Side-chain substitutions in an antibody Fv against a rubrerythrin domain protein

The target is a rubrerythrin diiron-binding domain-containing protein from Thermotogota, represented by this sequence: MIGPRDLLNIALRIESTGYSYYKNLTEKTEGETKALFERLAEQERDHSRKFKEILEKYEQDLNPSDEVLGYLEALAEISIFPKLEETPPDDLREAVRRAIEVEKDSIVFYSEILSYVPEKEPVQTIIDEEKKHLRDLLRLEV

The starting antibody Fv is: VH: QITLKESGPTLVKPTQTLTLTCTVSGFSLTSYKVNWIRQPPGKALEWLGVISHRGSTYYNAAFMSRLTITKDNSKNQVVLTMNNMDPVDTATYYCARNYRLSGGQLFDYWGQGTLVTVSS VL: DIQMTQSPSSLSASVGDRVTITCKASQDILINLAWYQQKPGKAPKLLIYYASFRFTGVPDRFSGSGYGTDFTFTISSLQPEDIATYFCQQHFSPSATFGQGTKLEIK

The site is mostly helical. The third heavy-chain complementarity-determining region (CDR-H3) meets the target's hydrophobic I2 and I10, polar N9, and acidic D6, E73 and E77. The light chain lies across target residues from R5 to Y19 and from R45 to E56. Numbering is sequential along each chain and follows no antibody convention.

All structures and binding effects here are computed predictions, not experimental measurements. Each mutant is made from, and compared with, the reference: the best design so far, initially the starting Fv.

1. Versus the reference, the heavy-chain R100I mutant is predicted to be a much weaker binder. In CDR-H3, R100 forms a salt bridge with target E73. The mutant cannot be placed reliably on the target, so its contacts are unknown. Isoleucine has no charge to offer a carboxylate, which makes loss of the ion pair a plausible cause. R100 stays.

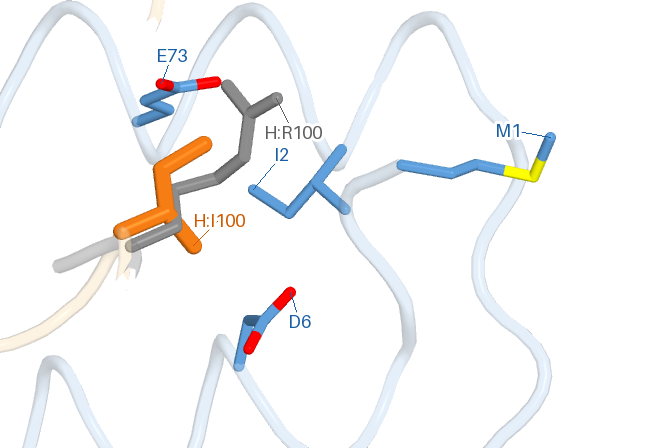
Heavy-chain R100I is overlaid on the reference pose near target M1, I2, D6 and E73, with the old side chain gray, the new one orange and target residues blue. Throughout, dashed lines are the polar contacts of just the one model drawn; the description keeps to bonds found in a majority of the models.

2. With the reference as the baseline, light-chain Y49D sharply lowers predicted affinity. This framework tyrosine hydrogen-bonds to target R5, while the mutant yields no trustworthy binding geometry. Aspartate might seem a natural partner for arginine, but it is much shorter than tyrosine and may pay for shedding water without reaching a compensating charge. The substitution is dropped.

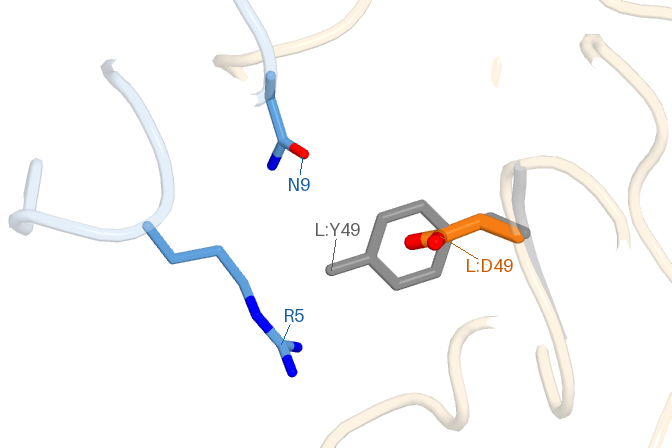
Light-chain Y49D is overlaid on the reference pose beside target R5 and N9.

3. The model indicates that light-chain P94V strengthens the interface. The CDR-L3 proline makes no lasting contact with the target, whereas valine rests against the target's loop residue E86 and hydrogen-bonds to it through the backbone. Replacing proline restores an amide hydrogen and frees the main chain, either of which could allow that bond. This mutant becomes the reference.

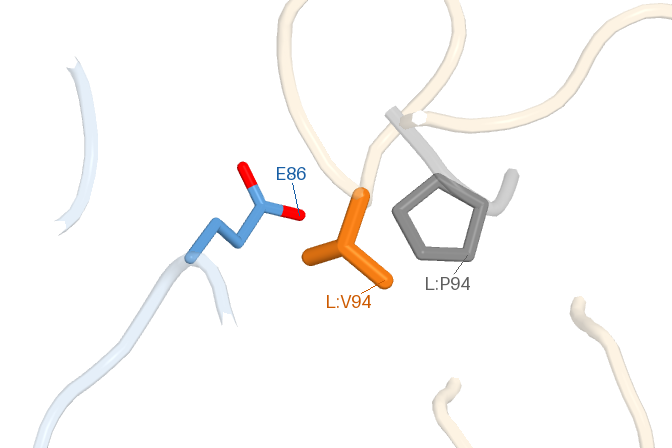
Light-chain P94V is shown with target E86.

4. Compared with the new reference, light-chain Y50E is expected to bind far more weakly. The CDR-L2 tyrosine lies against target N9 and L12; with glutamate, the model finds no dependable pose. A flexible, charged side chain is probably a poor replacement for a broad ring covering a leucine. Y50 is retained.

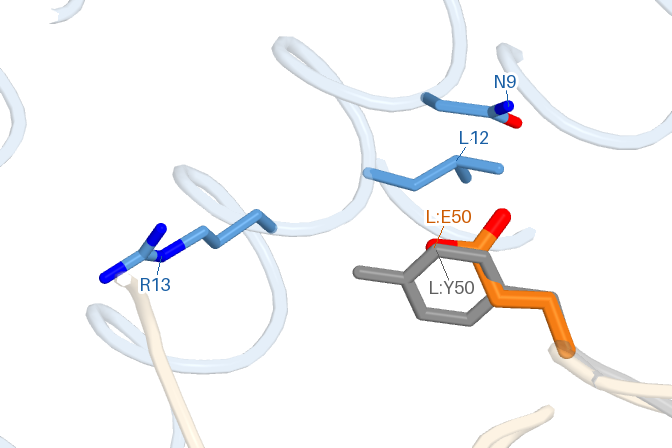
Light-chain Y50E is superimposed on the reference pose near target N9, L12 and R13.

5. Light-chain I31D+Y49N keeps predicted affinity near the reference level. In CDR-L1, I31 contacts target L12 and K52. Aspartate gives up the leucine but stays against the lysine and adds a salt bridge, perhaps an even trade. Light-chain Y49 only grazes target N9 in this comparison, as does its replacement. Neutral asparagine may be easier to accommodate there than aspartate, although the paired substitutions could mask each other. Neither is carried forward.

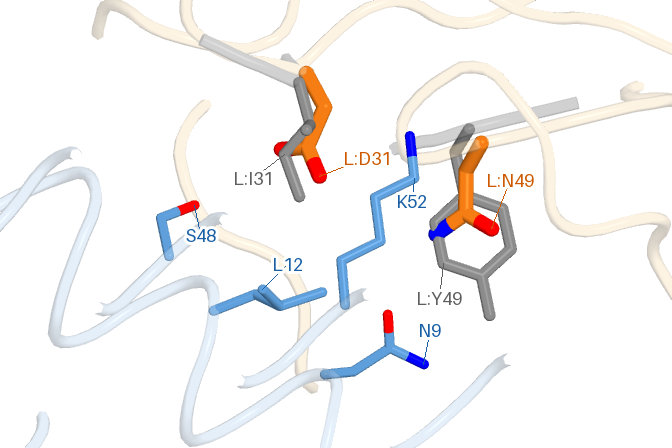
Light-chain I31D+Y49N is shown with target N9, L12, S48 and K52.

6. In the model, heavy-chain R100I + light-chain Y50D greatly weakens the interface. The reference arginine pairs with target E73 and E77, and the tyrosine covers target N9 and L12. The mutant's placement is too uncertain to assign contacts. Since R100I is already very damaging alone, the share due to Y50D is unknown, though mutant 4 suggests that an acid is unwelcome there. Both are discarded.

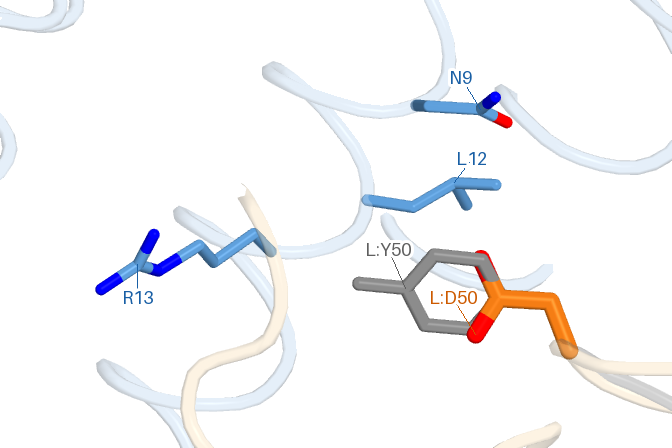
Light-chain Y50D is overlaid on the reference pose near target N9, L12 and R13.

7. Versus the reference, light-chain F53H is predicted to be by far the weaker binder. Both phenylalanine and histidine at this CDR-L2 position lie against target L55, so the contacts alone do not explain the loss. The smaller, more polar imidazole may make a poorer hydrophobic partner for leucine even when the two touch. F53 stays.

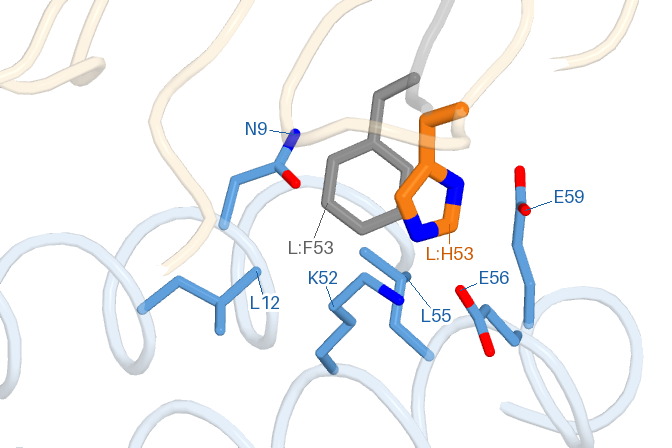
Light-chain F53H is shown among target N9, L12, K52, L55, E56 and E59.

8. Relative to the reference, heavy-chain L101F+S102V raises computed affinity. In CDR-H3, L101 sits against target I2, D6, I10 and F81; phenylalanine keeps these neighbors and also reaches target E73. At position 102, a backbone hydrogen bond to target R13 gives way to valine packing against target N9. Elsewhere, the backbone of light-chain R54 gains a hydrogen bond to target R5. Fuller nonpolar coverage is a reasonable explanation, but neither substitution can be credited separately. Both enter the reference.

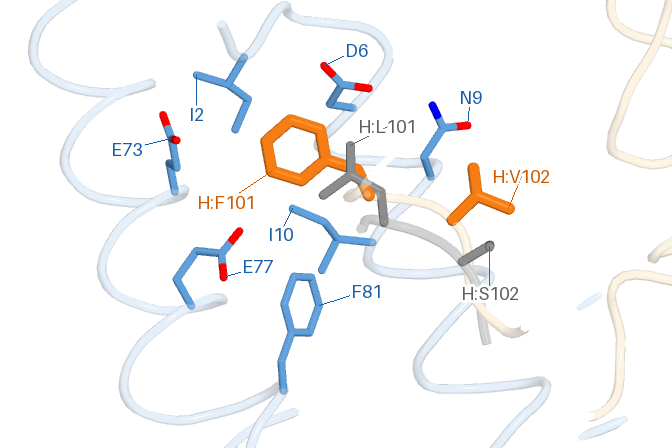
Heavy-chain L101F+S102V is shown with target I2, D6, N9, I10, E73, E77 and F81.

9. According to the model, heavy-chain Y99E strengthens the interface. The CDR-H3 tyrosine hydrogen-bonds to target D6, whereas glutamate puts a negative charge close to that same acid. Exchanging a hydrogen bond for like-charge proximity would ordinarily be unfavorable, and these contacts do not account for the gain. The mutant becomes the reference.

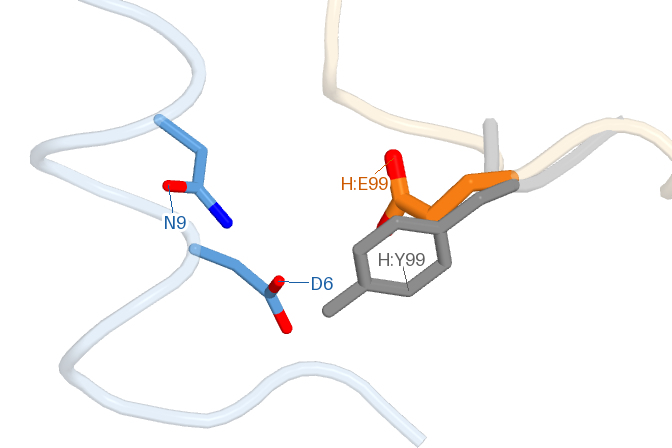
Heavy-chain Y99E is shown beside target D6 and N9.

10. Against this reference, heavy-chain G103R is expected to be the weaker binder. The CDR-H3 glycine only brushes target R13. Arginine lies along target R13, S16 and E86, hydrogen-bonds to target S20 and the S16 backbone, and forms a salt bridge with E86. However, light-chain N32 loses its hydrogen bond to target S16, and light-chain F92 loses contact with target S20. Heavy-chain K33 also no longer sits near the like-charged target R13, which ought to help. The bulky arginine may cost more in disturbed neighbors and backbone freedom than its new contacts repay. G103 is kept.

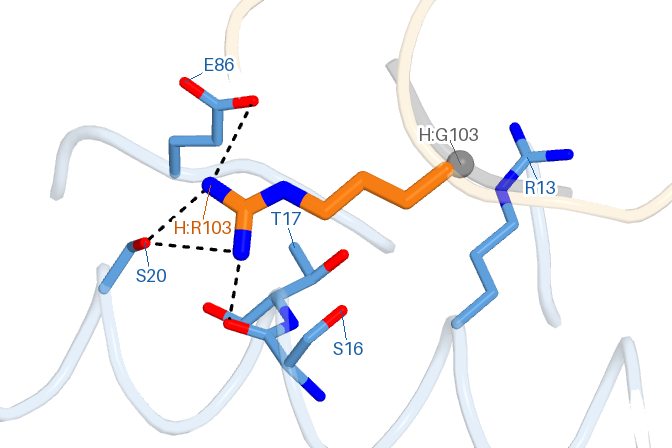
Heavy-chain G103R is shown with target R13, S16, T17, S20 and E86.

11. With the reference as the baseline, heavy-chain F101H + light-chain Y49H lowers predicted affinity steeply. Heavy-chain H101 still contacts target D6, I10 and E73, adding packing against E77 and a hydrogen bond to E73, but it loses the target's hydrophobic I2 and F81. Light-chain H49 preserves the tyrosine's hydrogen bond to target R5. Elsewhere, heavy-chain R100 loses a backbone hydrogen bond to target R13, light-chain F92 gains contact with target S16, and heavy-chain K33 and E99 are no longer close to like charges on the target. Lost hydrophobic burial at position 101 is a plausible cause, although neither histidine is tested alone. The reference is unchanged.

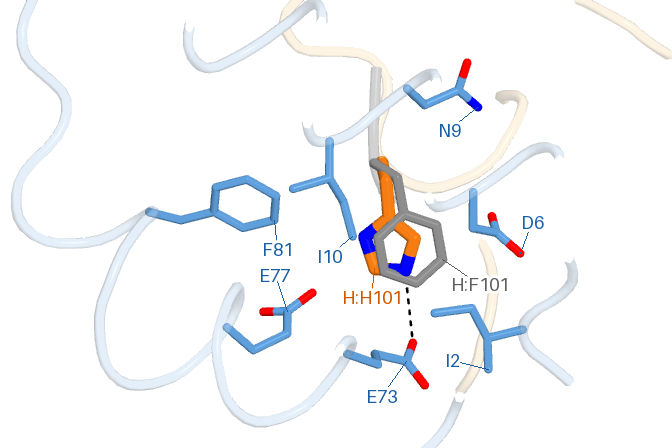
Heavy-chain F101H is shown among target I2, D6, N9, I10, E73, E77 and F81.

12. The model finds that light-chain L30A+F53T severely weakens the interface. In CDR-L1, L30 touches target S16, Y19 and R45, and alanine no longer reaches R45. In CDR-L2, F53 rests on target L55 and E56, while threonine holds no persistent contact. The Fv also adopts a different pose. Shrinking both hydrophobic side chains may remove supports that seat the light chain, though their effects cannot be separated. Neither substitution is kept.

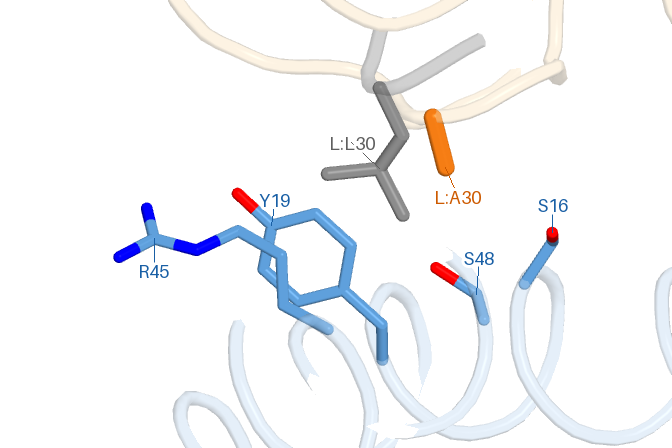
Light-chain L30A is shown with target S16, Y19, R45 and S48.

13. Versus the reference, heavy-chain V102I is predicted to bind about equally well. Both side chains pack against target N9, although the backbone hydrogen bond from light-chain R54 to target R5 disappears. The position seems to have room for the extra carbon without any net benefit. V102 remains.

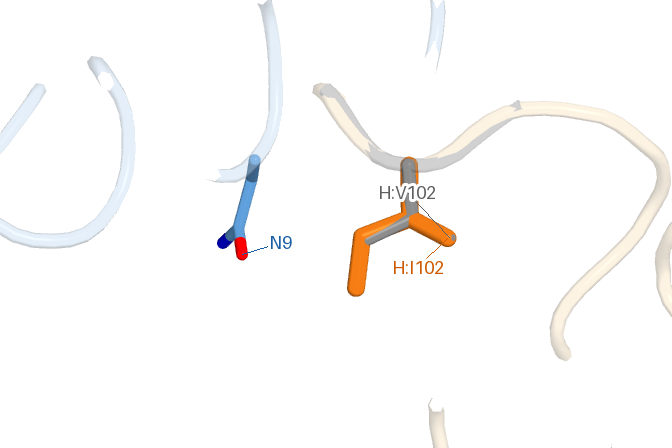
Heavy-chain V102I is shown beside target N9.

14. Light-chain S52G leaves computed affinity close to the reference baseline. The CDR-L2 serine hydrogen-bonds to target K52, whereas glycine has no stable target contact; light-chain F92 also loses its contact with target S20. The hydrogen bond may be worth little because water can satisfy a flexible lysine about as well. The substitution is not adopted.

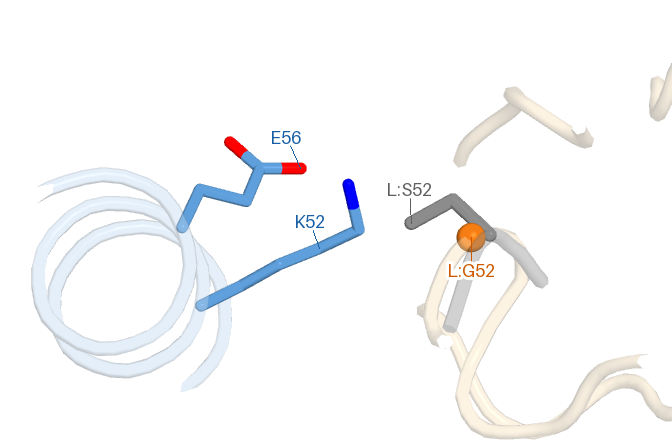
Light-chain S52G is shown with target K52 and E56.

The best design overall is mutant 9, which carries heavy-chain Y99E+L101F+S102V and light-chain P94V. It is predicted to bind far better than the starting Fv, and its interface is modelled with confidence.

Its sequence is: VH: QITLKESGPTLVKPTQTLTLTCTVSGFSLTSYKVNWIRQPPGKALEWLGVISHRGSTYYNAAFMSRLTITKDNSKNQVVLTMNNMDPVDTATYYCARNERFVGGQLFDYWGQGTLVTVSS VL: DIQMTQSPSSLSASVGDRVTITCKASQDILINLAWYQQKPGKAPKLLIYYASFRFTGVPDRFSGSGYGTDFTFTISSLQPEDIATYFCQQHFSVSATFGQGTKLEIK

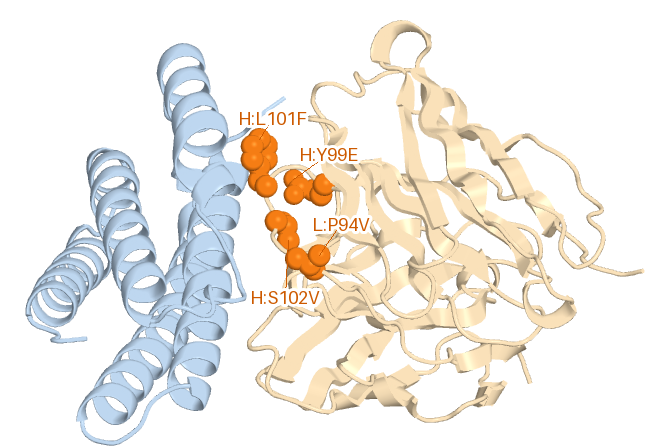
The final complex is shown with the target pale blue, the Fv pale orange and the side chains that differ from the start as orange spheres.

Against this target, the predictions favor a CDR-H3 that combines positive charge with hydrophobic bulk. Heavy-chain R100 pairs with target E73 and E77, while F101 covers target I2, I10 and F81, accompanied by valine or isoleucine at heavy-chain 102 against target N9. Glycine is preferred to arginine at heavy-chain 103. Glutamate is preferred to tyrosine at heavy-chain 99, for reasons the contacts leave open.

On the light chain, the predictions favor aromatic Y50 against target N9 and L12, nonpolar F53 against target L55, and valine in place of proline at 94, where the backbone can bond to target E86. Light-chain L30 is worth keeping, though it is tested only in a pair. The light-chain S52 hydroxyl appears dispensable, and light-chain I31D+Y49N is tolerated together.

The changes to avoid, on these predictions, are removing the charge at heavy-chain 100, placing acids at light-chain 49 or 50, and making the side chains that cover the target's hydrophobic patches smaller or more polar.